Interviewer: The target's chain ends in a tyrosine, right at the binding site. The protein is diflavin flavoprotein A 1 from Planctomycetia, possibly just one domain, and its partner is a 90-residue minibinder.

Target: MSDPLPVLGRVPSGIFILTIGRGERATGMLASWVMQAGFEPPCVTVAVKRGRYVAEWLAAGEPFVLNVVGEKQHQFLKQFGKGFEPGEAAFEGVDVEAASNGVPALVGVVGRLECLPVSHVDSGDHLIFLATVTGGELSSAELPPMVHVRKSGANY

Starting binder: GEEEREELHEQAMEVIEAYKEEPDEELKEELRELLAKMFAQMGVEQLEEAEEKFDELKEVAEGSEEAEDVVDRAYRNYLLDVFFEEFGLN

How do they meet?

Designer: The binder's fourth helix lies against the target's H74, L77 and K78, and its tail reaches the target's K49, R52 and that terminal Y156. Every structure here is a model, and every verdict on binding is a prediction drawn from it. Each variant is built on the incumbent, the best design so far.

Interviewer: Take L80→M. The binder's leucine packs against the target's I15, L77 and H148.

Designer: It scores below the starting design. Methionine trades L77 for L30, the pose shifts, and the binder's F83 loses L77 and K78. Branched leucine probably seats the helix better than this flexible chain.

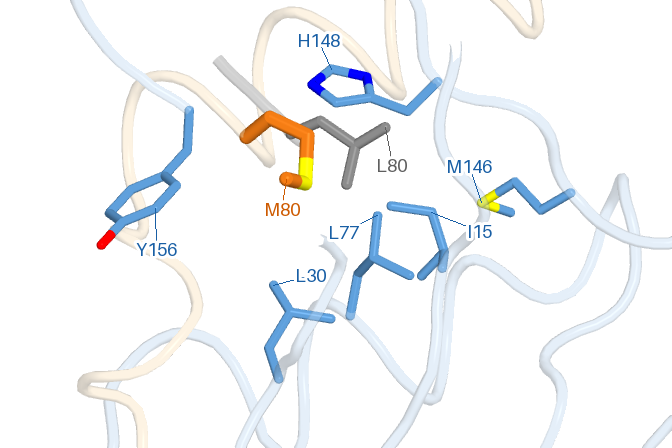
L80→M near I15, L30, L77 and H148, with the old side chain gray, the new one orange and target residues blue. Here and below, any dashes link polar atoms that lie close in one sampled model; only those that persist from model to model count as bonds in the text.

Interviewer: What about R76→K with L79→Y? The arginine rests on the target's M146, the leucine on H74, L77 and K78.

Designer: Predicted affinity falls sharply, and no reliable pose emerges. Tyrosine may be too bulky for the leucine's place, but the two mutations can't be separated.

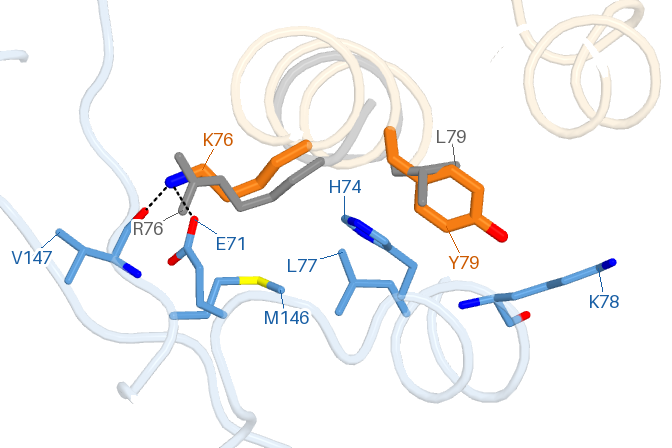
R76→K and L79→Y beside target H74, L77, K78 and M146.

Interviewer: And L47→I with L79→N? Binder L47 only grazes the target's K82, while L79 has the same three partners.

Designer: This scores far below the incumbent, again without a trustworthy pose. I suspect polar asparagine is a poor substitute for leucine's packing, though isoleucine could contribute.

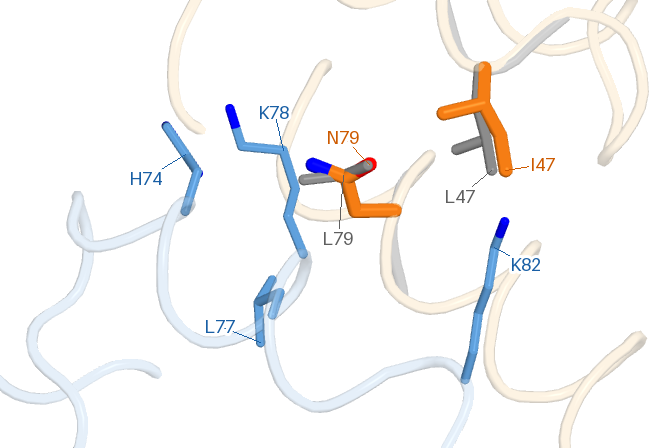
L79→N and L47→I, overlaid on the earlier pose, near target H74, L77, K78 and K82.

Interviewer: In the tail, F87→D and G88→K. Both old residues hydrogen-bond to the target's R52 through their backbones, and F87 leans on K82.

Designer: Predicted affinity rises, making this the incumbent. D87 keeps the backbone bond and forms salt bridges with the target's K49 and R52, while K88 takes over the packing on K82. An acid plausibly suits that basic patch, although the pair shares the credit.

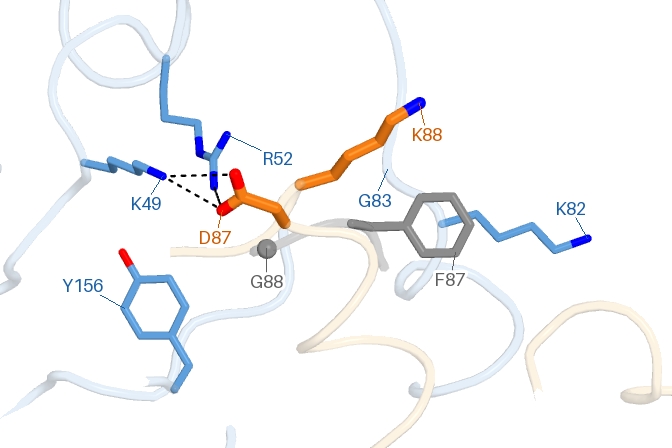
G88→K and F87→D by target K49, R52 and K82, with the old binder overlaid on the new pose.

Interviewer: Then F83→W with D87→G? The phenylalanine covers the target's L77, K78, G81 and K82, and the aspartate holds those bridges.

Designer: The variant scores below the incumbent. Tryptophan hydrogen-bonds to L77's backbone but gives up packing on L77 and K78, and glycine only brushes R52. Either the larger ring or the missing charge could be responsible.

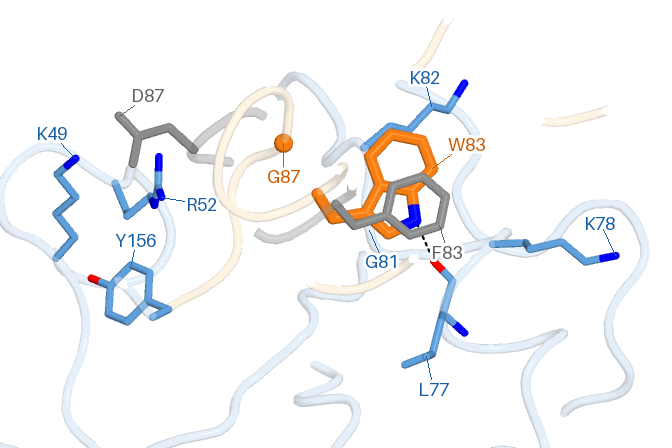
F83→W and D87→G among target K49, R52, L77, G81 and K82.

Interviewer: How about E51→V and F83→P? Binder E51 pairs with the target's K78, which F83 also covers.

Designer: There is a steep fall in predicted affinity, and the model cannot place the binder with confidence. Proline likely disrupts the helix as well as removing the ring, and valine cannot form a salt bridge.

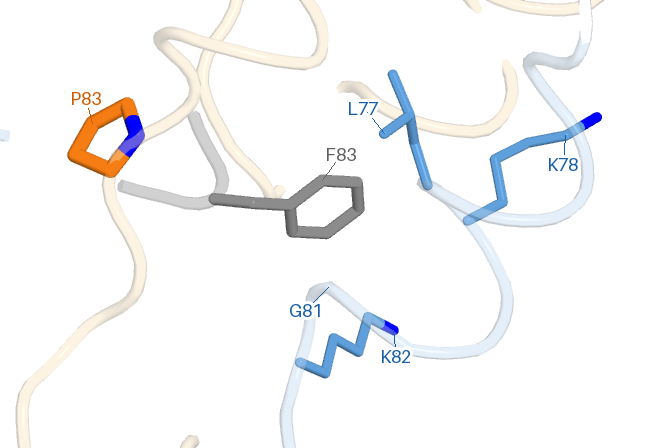
F83→P, overlaid on the earlier pose, facing target L77, K78, G81 and K82.

Interviewer: F84→D comes alone. That ring sits against the target's I15, L30, H148 and Y156.

Designer: It scores above the incumbent and replaces it. Aspartate stays against Y156 and hydrogen-bonds to its backbone. The binder's F83 now reaches L30, and its L89 reaches A31. A small polar residue may satisfy the target's chain end while letting its neighbours settle in.

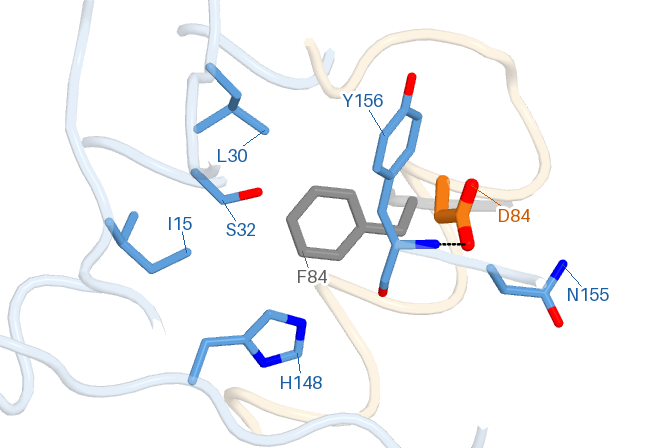
F84→D with target I15, L30, H148 and Y156.

Interviewer: What of R76→Q and F83→Y? The arginine now bridges to the target's E71 besides touching M146, and F83 contacts L30, L77, K78 and G81.

Designer: Predicted affinity rises, so both are carried forward. Glutamine keeps M146 and hydrogen-bonds to the backbone of target V147, as the binder's R73 now does too. Tyrosine retains the ring's partners. The backbone bonds may explain the gain, but neither mutation is isolated.

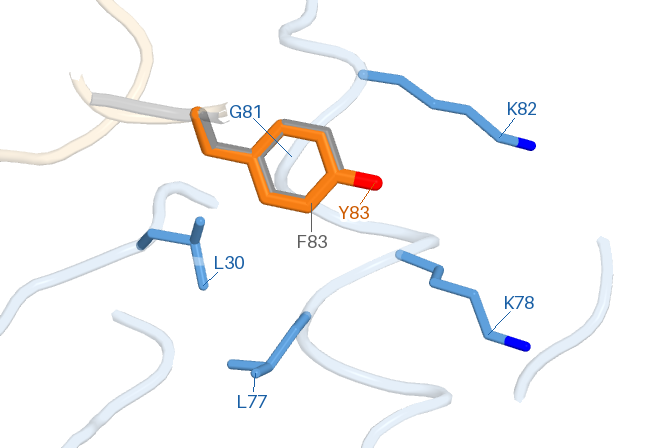
F83→Y against target L30, L77, K78 and G81.

Interviewer: Now D84→L, replacing the aspartate bonded to the target's Y156.

Designer: That scores far below the incumbent. Leucine packs on H148 and Y156, but the hydrogen bond is gone. Since phenylalanine also trails aspartate here, the polar contact seems worth more than hydrophobic bulk.

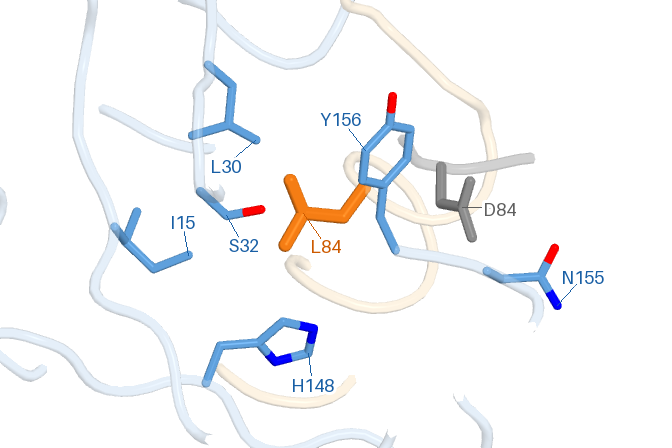
D84→L near target H148, N155 and Y156.

Interviewer: At the tip, L89→T and N90→V. Both old residues touch the target's A31 and Y156 and bond to R52. L89 also packs on L30, and N90 hydrogen-bonds with L30, S32, W33 and K49.

Designer: Predicted affinity falls a long way. Threonine keeps L30 and R52 but loses A31 and Y156. Valine finds packing on M29 and V48, yet drops the bonds to S32, W33, K49 and R52. That network probably anchors the tail, though the smaller residue at 89 may also cost something.

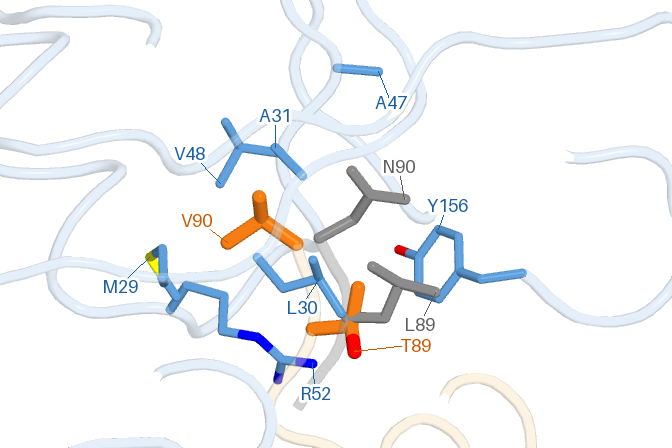
N90→V and L89→T among target M29, L30, A31, V48, R52 and Y156.

Interviewer: Suppose Q76→R accompanies Y83→L. Glutamine contacts the target's M146 and V147, and tyrosine spans L30, L77, K78 and G81.

Designer: The pair scores well below the incumbent, a large loss. Arginine retains only M146, and leucine only L77 and G81. The binder's R73 also lets go of V147. Lost backbone bonds and thinner coverage likely both matter.

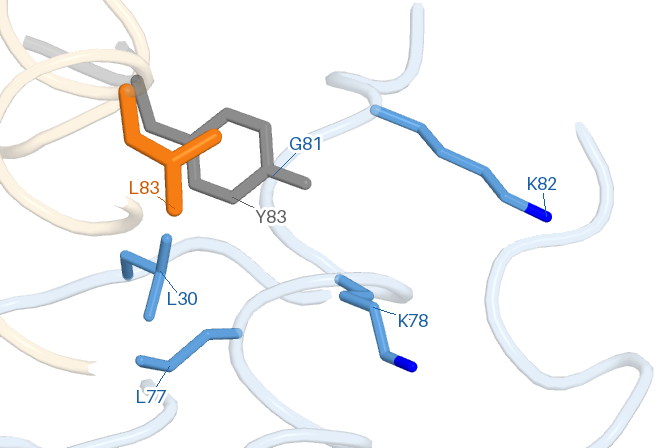
Y83→L beside target L30, L77, K78 and G81.

Interviewer: And Y83→R by itself, starting from those same tyrosine contacts?

Designer: Down goes the predicted affinity, steeply. Arginine touches the target's L30 and G81 and hydrogen-bonds to the backbones of L77 and K78, but no longer packs on those two. Apparently such bonds cannot replace a flat ring, and a positive charge near K78 and K82 may be unwelcome.

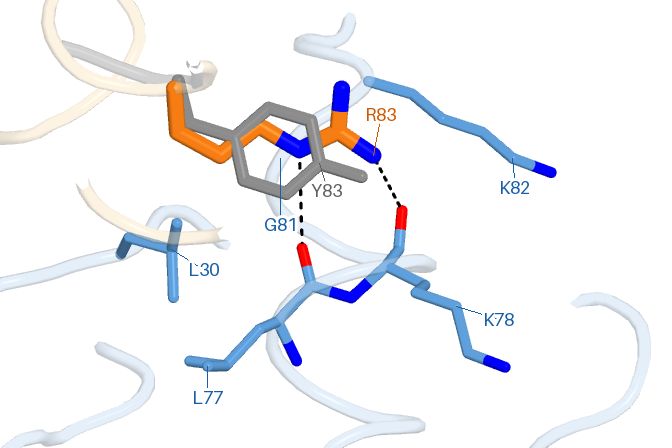
Y83→R near target L30, L77, K78, G81 and K82.

Interviewer: Consider Q76→E with L79→I. Q76 holds the target's M146 and V147, while L79 sits on H74, L77 and K78.

Designer: They score far below the incumbent. Glutamate keeps M146 but swaps V147 for H74 and the backbone of K72. Isoleucine reaches only L77, and the binder's Y83 loses L30 and L77. Branching close to the backbone may spoil the fit, and glutamate lacks glutamine's side-chain hydrogen-bond donor.

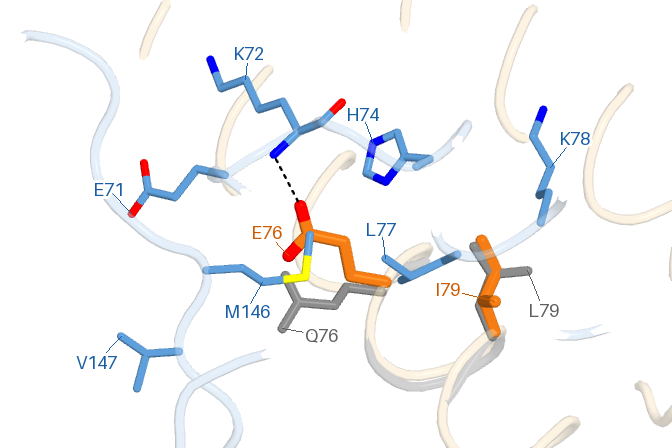
Q76→E and L79→I with target K72, H74, L77, M146 and V147.

Interviewer: What happens with L79→G and K88→G? Besides that leucine, this removes a lysine lying along the target's G81, K82 and G83.

Designer: Predicted affinity falls. G79 makes no lasting contact, G88 only skims the surface, and the binder's L89 and N90 lose A31. Less packing and a looser backbone are plausible causes. The contacts don't explain why this costs less than the other variants at 79.

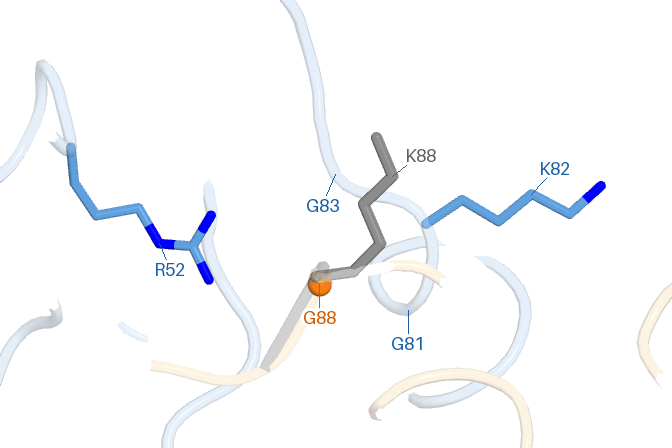
K88→G by target R52, G81, K82 and G83.

Interviewer: Try two charge reversals, E51→R and K88→E. E51 bridges to the target's K78, and K88 rests on G81, K82 and G83.

Designer: The result scores far below the incumbent. Arginine finds no stable partner, while glutamate keeps G81 and K82 but loses G83. The binder's L79 and Y83 shed contacts too. Exchanging a salt bridge for possible repulsion from K78 could be the cause, but glutamate's share is unknown.

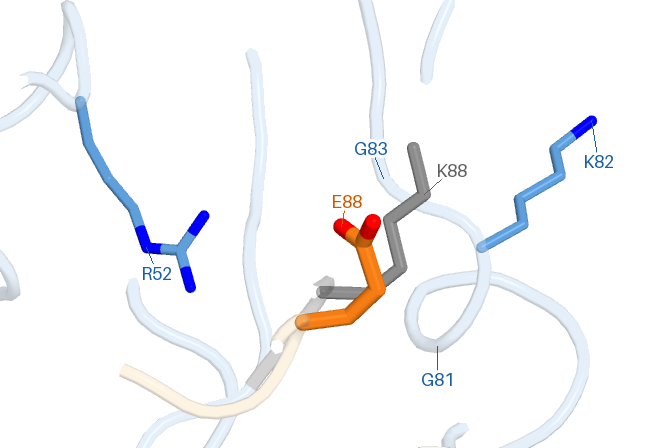
K88→E beside target G81, K82 and G83.

Interviewer: And F54→Q, where the binder's ring touches the target's H74?

Designer: Predicted affinity is essentially level, and the incumbent stays. Glutamine has no consistent target contact, and the binder's D72 packs on H74 instead of hydrogen-bonding to it. The ring's contact appears dispensable.

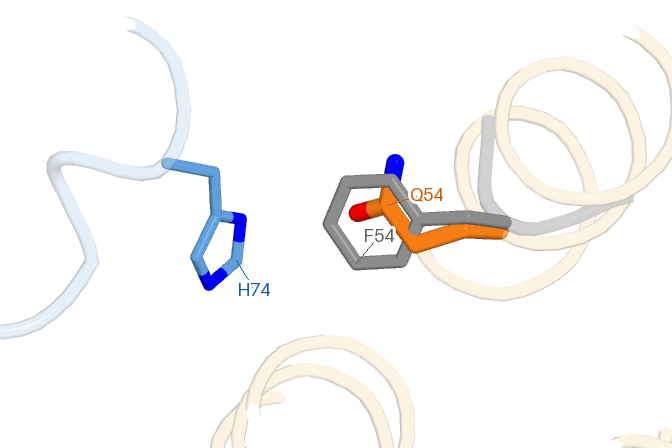
F54→Q next to target H74.

Interviewer: What about D87→G with L89→I? D87 bridges to the target's K49 and R52, and L89 packs on L30, A31 and Y156.

Designer: It scores below the incumbent. Both positions keep their backbone bonds to R52, but the salt bridges vanish and isoleucine misses A31. Both variants with glycine at 87 lose ground, which suggests the charge matters, though each carries a second mutation.

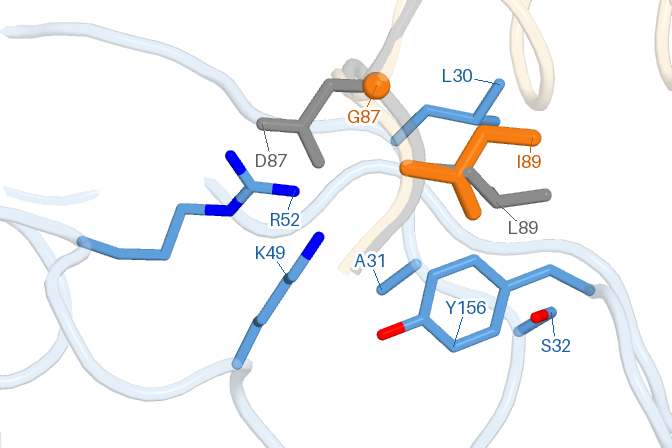
L89→I and D87→G among target L30, A31, K49, R52 and Y156.

Interviewer: Which design comes out on top?

Designer: The one carrying R76→Q, F83→Y, F84→D, F87→D and G88→K. It scores far above the start, with a confidently modelled interface.

Final binder: GEEEREELHEQAMEVIEAYKEEPDEELKEELRELLAKMFAQMGVEQLEEAEEKFDELKEVAEGSEEAEDVVDRAYQNYLLDVYDEEDKLN

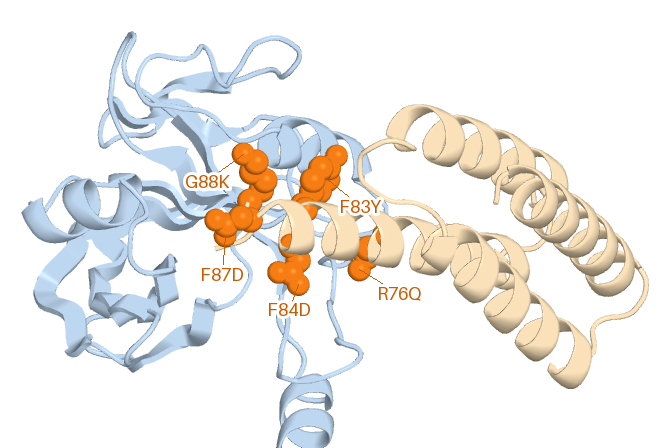
The final complex, with the target pale blue, the binder pale orange and side chains that differ from the start as orange spheres.

Interviewer: So what does this target want from a binder?

Designer: The predictions favor a hydrophobic helix face followed by polar anchors. On the binder, that means leucines at 79 and 80 and an aromatic ring at 83, tyrosine in the best design, covering the target's L77 and its surroundings. Glutamine at 76 can reach the backbone of target V147, and aspartate at 84 that of Y156. In the tail, they favor an acid at 87 facing the target's K49 and R52, with K88 and L89 for packing and N90 for hydrogen bonds. Binder E51 seems worth keeping opposite K78, while position 54 tolerates glutamine.

The clearest things to avoid are methionine at 80, arginine at 83, and leucine or phenylalanine at 84. From paired mutations, and so less certainly, the predictions also disfavor replacing L79, putting proline in the helix, stripping the charge from 87, or trading N90's hydrogen bonds for hydrophobic contact.